# Nanobody design against a DUF4406 domain-containing protein

The target was a protein containing DUF4406, a domain of unknown function.

Target sequence: MKGTIAYIAGPITGRLETYEQEFAAAAAHLKGLGAVVLNPAMLPIGLKSHQSYMNICLPMLREAEAIVMLPGWQDSKGAQMELDEARRIGMPVWHFIHHPPHGAAPTLEVMHHGQ

Starting nanobody: QVQLQESGGGLVQAGGSLRLSCAASGRTSGIKAMGWYRQAPGKERELVATIIDDRYYLYADSVRGRFTIARDNAKNTVYLQMNSLNPEDTAVYYCNAADFPGGVISYDGYWGQGTQVTVSS

Structure prediction before any mutation:
């Protein structure tokens, strides 16, 4: 993913104690893979409306080449709007996950060529 | 300095499964991420799945829930279990390994030669 411009989307409201760390962790790992990261968590909390954030973030997203969904994005209106916009313009969608999608880590004993 | 060898590709019918393997050899101690990319004819190479620091997973939306990536650190080997395959998954699959040398974040990493996966309808 060298040189890919990636935009991070995820919940902020309801996670005010941790969201900066969650976005920063994703940004650091994506940068380590060679991505250029657009991190909306850089924006201050004090803007006066949700629309003010979207007026900044949606143009920022449109400069990206991929959107990266953080865990909990389903509960965030902002992240849902960003995903909808990314899909509308045909942008690749990636999911950044702390552990395997099904909760159990795959091992050699559970991996097989099944139907 | 690092060599990657893919295996497990082949021809499979839609709805079927395949398991890809990628073994890393050489100076592997600095590798922070291993994963898979794919390239279909006439298309750009795209992310499929990556494991970062044995803790974080990055999946393309198109494969989420169908593909599972796992790493065996004792063997420096990454696996991709591909279930519910469809013709749109037809591509050359490339193994990638990346490190974070000396605090430099941006790095191209190491690539395998690729393995062909063909899904017939």
């Amino acid at each position: 993913m060298k040189g890919t411009i990636a935009y991070i989307a995820g919940p902020i409201t309801g996670r005010l104690e941790t969201y900066e760390q969650e976005f920063a962790a994703a940004a650091a790992h994506l940068k380590g893979l060679g991505a250029v990261v657009l991190n909306p968590a850089m924006l201050p909390i004090g803007l006066k409306s949700h629309q003010s954030y979207m007026n900044i973030c949606l143009p920022m997203l449109r400069e990206a080449e991929a959107i990266v969904m953080l865990p909990g994005w389903q509960d965030s209106k902002g992240a849902q709007m960003e995903l909808d916009e990314a899909r509308r313009i045909g942008m690749p969608v990636w999911h950044f996950i702390h552990h395997p999608p099904h909760g159990a880590a795959p091992t050699l004993e559970v991996m097989h060529h099944g139907q | 300095q690092v060599q990657l060898q893919e295996s497990g590709g082949g021809l499979v019918q839609a709805g079927g499964s395949l398991r890809l393997s990628c073994a890393a050899s050489g100076r592997t101690s600095g590798i922070k991420a291993m994963g898979w990319y794919r390239q279909a004819p006439g298309k750009e190479r795209e992310l499929v799945a990556t494991i970062i620091d044995d803790r974080y997973y990055l999946y393309a939306d198109s494969v989420r829930g169908r593909f599972t990536i796992a790493r065996d650190n004792a063997k420096n080997t990454v696996y991709l279990q591909m279930n519910s395959l469809n013709p749109e998954d037809t591509a050359v699959y490339y193994c990638n390994a990346a490190d974070f040398p000396g605090g430099v974040i941006s790095y191209d990493g190491y690539w395998g030669q690729g393995t062909q996966v063909t899904v017939s309808s």

Both chains are numbered sequentially, without an antibody numbering scheme. All structures and changes in binding described here came from computation, not experiment.

The starting site combined a target helix carrying His29, Leu30 and Leu33 with a strand running from Val93 to His98 and the loops beyond it. The nanobody's CDR2 lay along this strand, while its framework Asp61 formed a salt bridge with target Arg87.

Design 1. Replacing tyrosine 56 with glycine and tyrosine 59 with aspartate, both in CDR2, was predicted to be highly unfavorable for binding. Binder Tyr56 had rested against target His29, Phe96 and His98. Binder Tyr59 had touched target Ile97 and shared a backbone hydrogen bond with target His95. The variant could not be placed reliably on the target. Losing two rings and putting a charge near an isoleucine plausibly explained this, but the replacements were not tested separately. The starting nanobody remained the current lead.

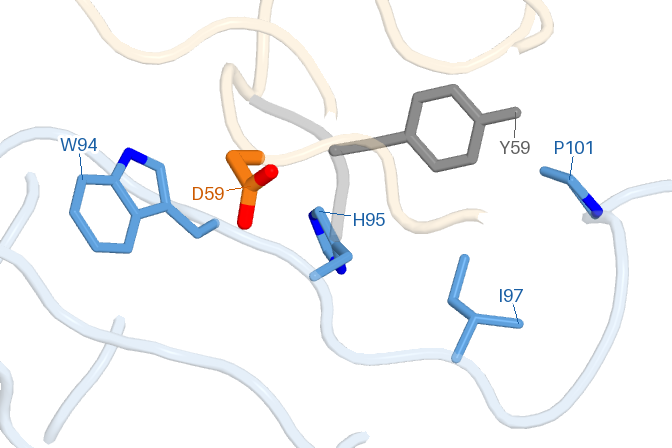
Tyrosine 59 to aspartate, overlaid on the earlier pose near target Trp94, His95, Ile97 and Pro101, with the old side chain gray, the new one orange and the target residues blue. Only one of the repeated predictions is pictured each time, with dashes for its possible hydrogen bonds; the text follows the consensus of the predictions, so the two can differ.

Design 2. When threonine 50 to valine and arginine 55 to phenylalanine were introduced into CDR2, predicted binding improved. Binder Thr50 had touched target Leu33, whereas valine made no consistent contact in this model. Binder Arg55 had lain against target His98; phenylalanine instead met target Pro101 and formed a backbone hydrogen bond with target His99. Aromatic rings often stack well on proline, although the gain could not be assigned to either replacement alone. Framework Leu47 and Tyr79 lost their contacts with target Met1 and Met111, respectively. This design became the current lead.

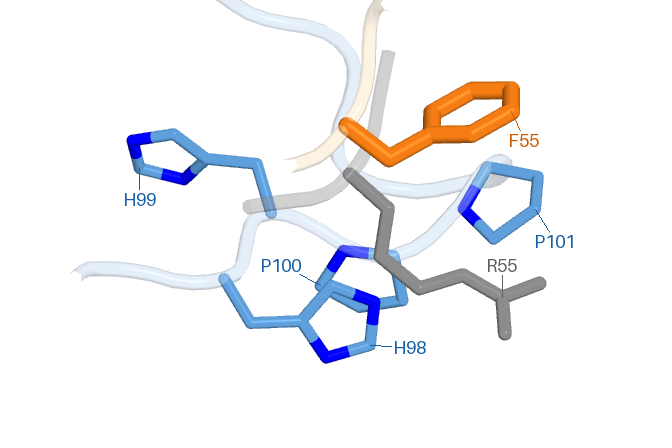
Arginine 55 to phenylalanine, beside target His98, His99, Pro100 and Pro101.

Design 3. With alanine 33 changed to valine in CDR1, the modelled interface became weaker. The binder's alanine had only grazed target Leu33, and valine packed against it. The added contact did not explain the loss, though a branched side chain may have been awkward in this space. The current lead was kept.

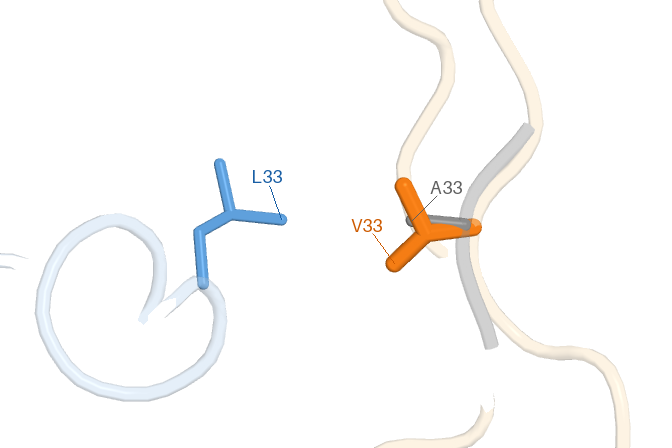
Alanine 33 to valine, beside target Leu33.

Design 4. Tyrosine 57 to aspartate together with tyrosine 59 to asparagine had a strongly unfavorable predicted effect. In CDR2, Tyr57 had contacted target His99 and Ala105, and Tyr59 had contacted target Ile97. Their backbones had paired with target Ile97 and His95, respectively. No dependable binding pose emerged for the variant. Aspartate and asparagine offer little nonpolar surface and tend to disfavor strands, so together they may have undermined the pairing. Neither was carried forward.

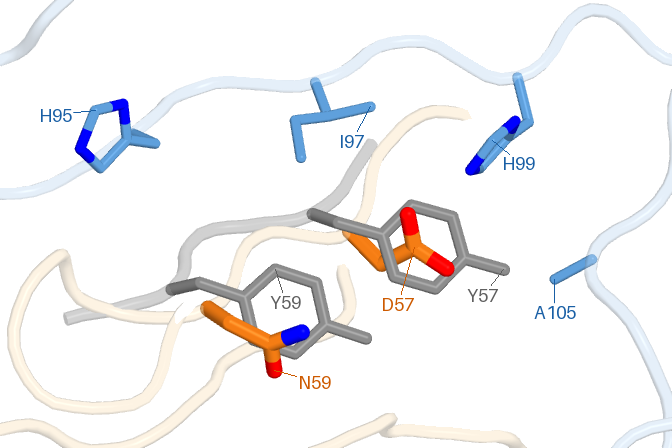
Tyrosine 57 to aspartate and tyrosine 59 to asparagine, overlaid on the earlier pose near target His95, Ile97, His99 and Ala105.

Design 5. Introducing aspartate 54 to glycine in CDR2 left predicted binding essentially unchanged. Neither residue made a persistent contact with the target, so in this pose the side chain appeared dispensable. The current lead retained Asp54.

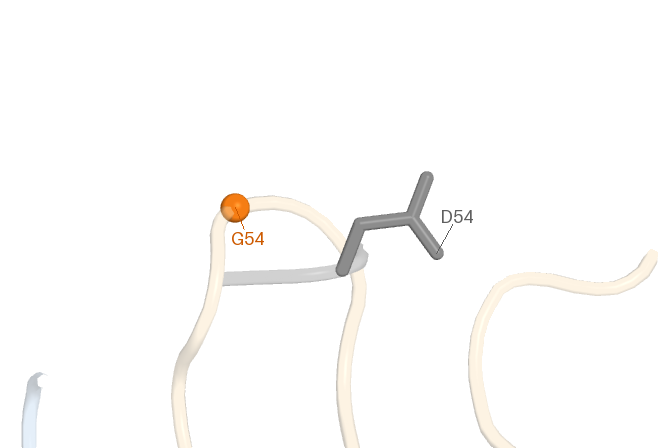
Aspartate 54 to glycine, with no target residue near enough to be drawn.

Design 6. Under isoleucine 52 to alanine, also in CDR2, the computed interface weakened. Binder Ile52 had packed against His29 and Leu33 on the target helix. Alanine only brushed target His29, and the nanobody shifted. The lost nonpolar contact apparently went uncompensated in this variant, which was set aside.

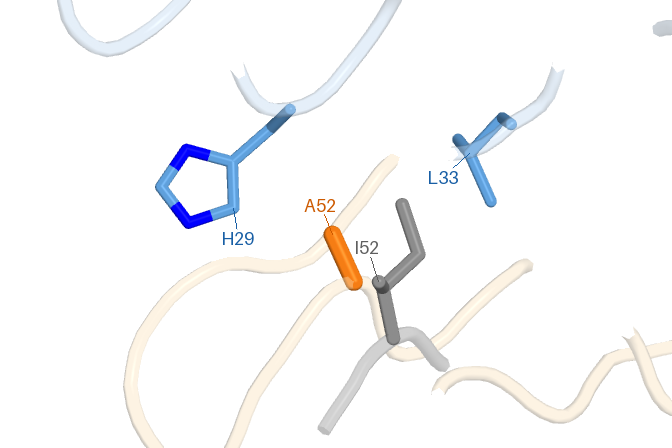
Isoleucine 52 to alanine, beside target His29 and Leu33.

Design 7. The replacement of alanine 98 with isoleucine in CDR3 was predicted to favor binding. The alanine had no regular contact with the target, whereas isoleucine reached target Leu33. The longer hydrocarbon side chain probably helped shield that leucine from water. The design became the current lead.

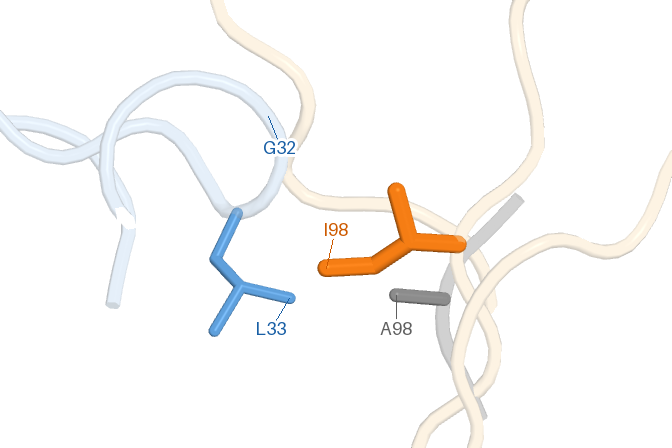
Alanine 98 to isoleucine, beside target Gly32 and Leu33.

Design 8. When phenylalanine 55 to tryptophan was introduced into CDR2, predicted binding fell sharply. Binder Phe55 had sat against target Pro101, with its backbone bonded to target His99. With tryptophan, the position of the nanobody became uncertain. The larger double ring may not have fitted beside this target loop, even though it was also aromatic. Phe55 stayed.

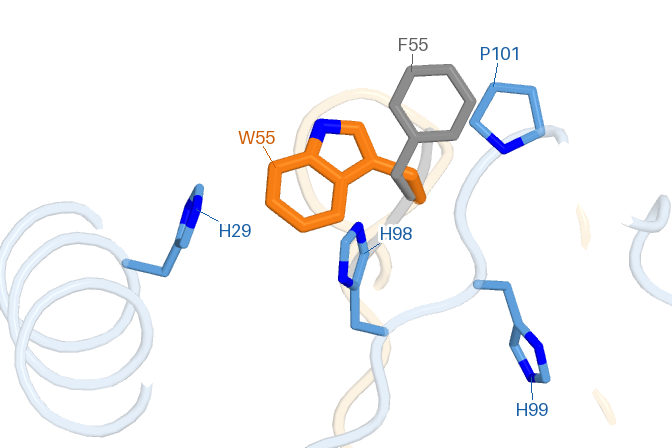
Phenylalanine 55 to tryptophan, overlaid on the earlier pose near target His29, His98, His99 and Pro101.

Design 9. With alanine 33 changed to lysine in CDR1, the modelled interface became much weaker. Where alanine had scarcely reached target Leu33, lysine pressed against both that residue and target Gly32. Binder Ile52 lost its own contact with target Leu33. Taken with the valine result, this suggested little room for a larger residue, and a charge beside leucine may have added to the cost. The replacement was dropped.

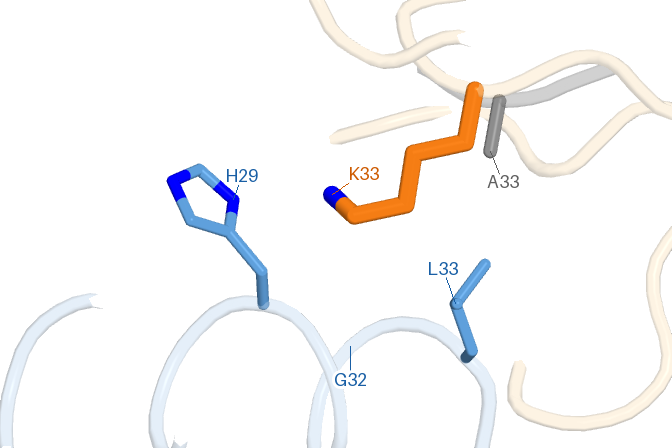
Alanine 33 to lysine, beside target His29, Gly32 and Leu33.

Design 10. Phenylalanine 100 to tyrosine in CDR3 had a favorable predicted effect. Binder Phe100 had touched target Gly32 at the start, but it had no stable contact in the current lead, and neither did tyrosine. The contacts therefore offered no explanation for the benefit of the added hydroxyl. This design became the current lead.

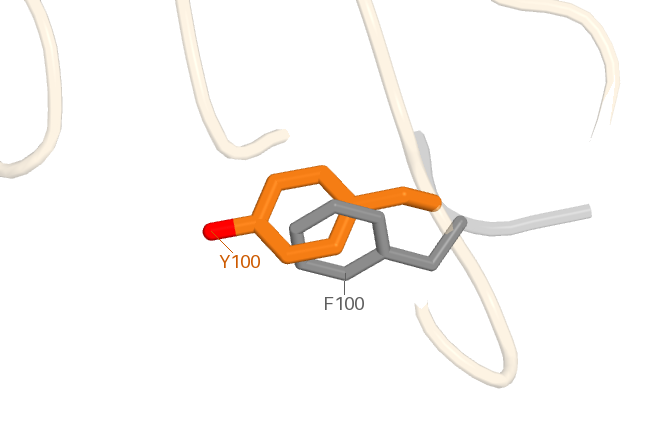
Phenylalanine 100 to tyrosine, with no target residue within drawing range.

Design 11. Introducing tyrosine 57 to glutamate in CDR2 weakened predicted binding. Glutamate preserved the backbone bond to target Ile97 and the packing against target His99, and it added a hydrogen bond to that histidine. The new bond probably did not repay the loss of the broad ring or the cost of drawing a charge out of water. Tyr57 was retained.

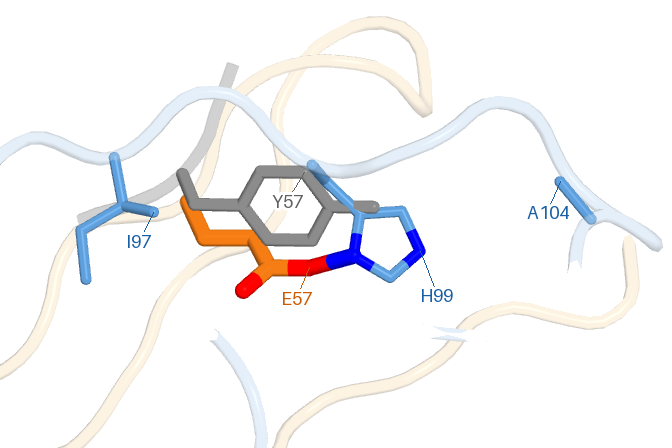
Tyrosine 57 to glutamate, beside target Ile97, His99 and Ala104.

Design 12. Under leucine 58 to phenylalanine in CDR2, the computed interface became far weaker. Binder Leu58 had fitted against Leu30 of the target helix and Phe96 of the target strand. The variant gave no trustworthy pose. This nonpolar spot seemed to be selective for shape, accepting leucine but not a larger, rigid ring. The current lead was unchanged.

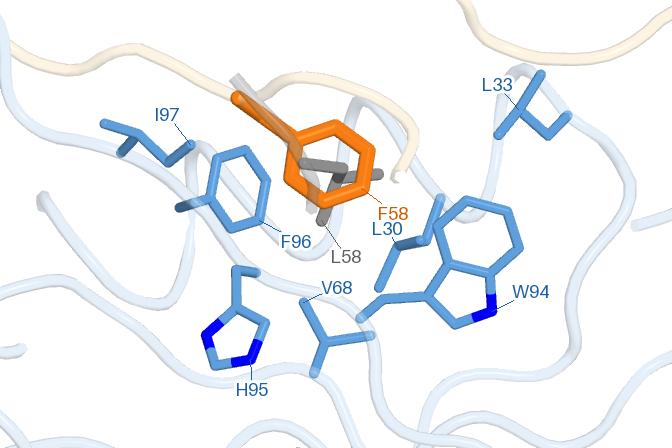
Leucine 58 to phenylalanine, among target Leu30, Leu33, Val68, Trp94, His95, Phe96 and Ile97.

Design 13. Valine 50 back to threonine, combined with isoleucine 52 to alanine, was predicted to be very unfavorable. In the current lead, both CDR2 residues touched target Leu33, and Ile52 also met target His29. The variant did not settle into a credible pose. Both replacements reduced the nonpolar surface facing the helix. Alanine 52 alone had cost less, hinting that Val50 mattered, but that comparison came from an earlier lead. Both were discarded.

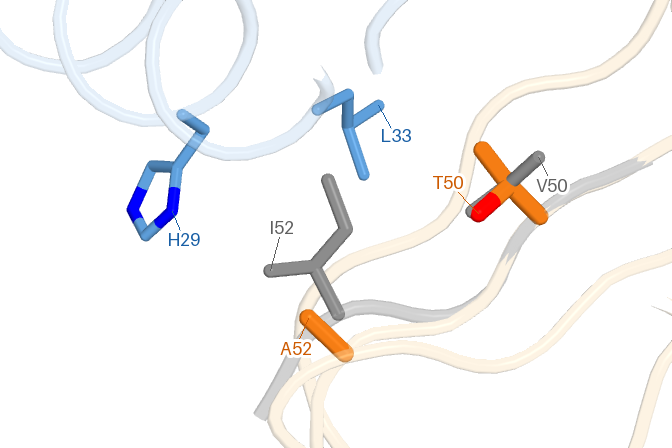
Isoleucine 52 to alanine and valine 50 to threonine, overlaid on the earlier pose near target His29 and Leu33.

Design 14. When isoleucine 52 to glycine and tyrosine 59 to phenylalanine were introduced into CDR2, predicted binding improved. Glycine gave up the contacts with target His29 and Leu33, and the nanobody moved. Binder Phe59 kept the backbone bond to target His95 and extended its packing from target Ile97 to His95, Met111 and His113 as well. Binder Ile51 gained contact with target Glu109. The previously uninvolved binder Asp54 formed a hydrogen bond with target His29 and another, involving backbone, with target His98, while binder Tyr57 left target His99.

Unlike in design 6, shrinking residue 52 came with new contacts. Glycine's flexibility may have let CDR2 reposition, and a ring without a hydroxyl may have been easier to bury, but neither replacement was tested alone. The pair entered the current lead.

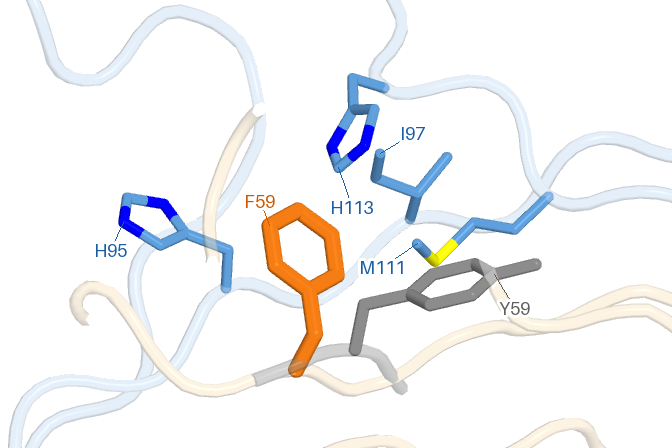
Tyrosine 59 to phenylalanine, beside target His95, Ile97, Met111 and His113.

Design 15. With phenylalanine 55 changed to glycine and phenylalanine 59 returned to tyrosine, the modelled interface became much weaker. Both CDR2 positions kept their backbone bonds, but residue 55 lost its packing on target Pro100, Pro101, Ala105 and Glu109, and residue 59 packed only on target Ile97. The pose shifted, bringing binder Tyr56 against target Ala25. Binder Ile51, Asp54 and Tyr57 lost contacts with target Glu109, His98 and Met111, respectively. Backbone pairing was apparently insufficient without the surrounding packing, though the share of each replacement was unknown. The current lead was kept.

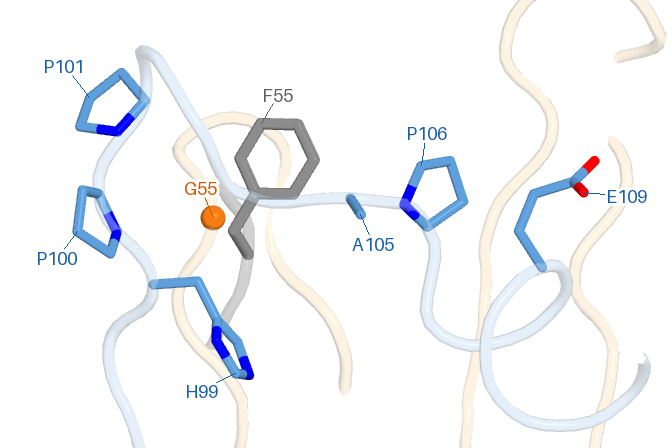
Phenylalanine 55 to glycine, beside target His99, Pro100, Pro101, Ala105, Pro106 and Glu109.

Design 16. Tyrosine 57 to leucine in CDR2, with isoleucine 105 to valine in CDR3, had a large unfavorable effect on predicted binding. Binder Tyr57 had covered target Ile97, Val110 and Met111. Leucine kept the backbone bond to target Ile97 but packed only on target Met111 and His113. At binder position 105, a marginal contact with target Lys2 disappeared. Binder Ile51 also lost target Glu109, and binder Phe55 lost target Pro100 and Ala105. Removal of the ring was the likelier cause, in keeping with design 11, although the valine could not be ruled out. Neither replacement was adopted.

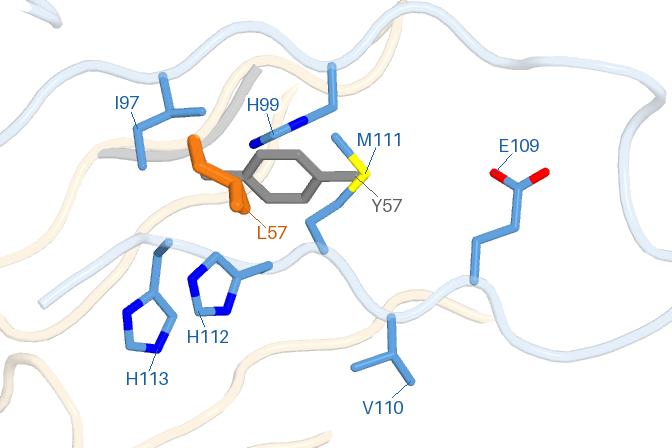
Tyrosine 57 to leucine, beside target Ile97, His99, Glu109, Val110, Met111, His112 and His113.

The best overall was design 14, which carried Val50, Gly52, Phe55, Phe59, Ile98 and Tyr100. It was predicted to bind far better than the starting nanobody, and its interface was modelled with confidence.

Final nanobody: QVQLQESGGGLVQAGGSLRLSCAASGRTSGIKAMGWYRQAPGKERELVAVIGDDFYYLFADSVRGRFTIARDNAKNTVYLQMNSLNPEDTAVYYCNAIDYPGGVISYDGYWGQGTQVTVSS

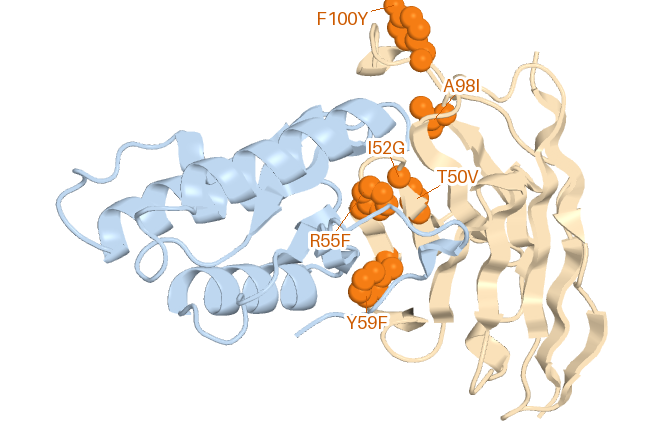
The final complex, with the target pale blue, the nanobody pale orange and the side chains that differ from the start shown as orange spheres.

The predictions favored a binder that paired backbones with the target and covered the pairing with well-fitted nonpolar side chains. Binder residues 55, 57 and 59 bonded to the backbone of target His99, Ile97 and His95. In the final model, framework Ile69, Arg71 and Asn73 likewise paired with target Met111, Glu109 and Thr107, and binder Asp61 held its salt bridge to target Arg87.

The preferred binder side chains were phenylalanine at 55 against the proline-rich loop, tyrosine at 56 and 57, leucine at 58 against target Leu30 and Phe96, and phenylalanine at 59 toward target Met111. Near target Leu33, the predictions favored nonpolar residues at binder positions 50 and 98 and a small alanine at 33. Glycine at 52 was supported only alongside Phe59, and the preference for Tyr100 remained unexplained. The changes to avoid, on these predictions, were added bulk at 33, 55 or 58 and the exchange of CDR2 rings for small, aliphatic or charged residues, although most of those exchanges were tested in pairs.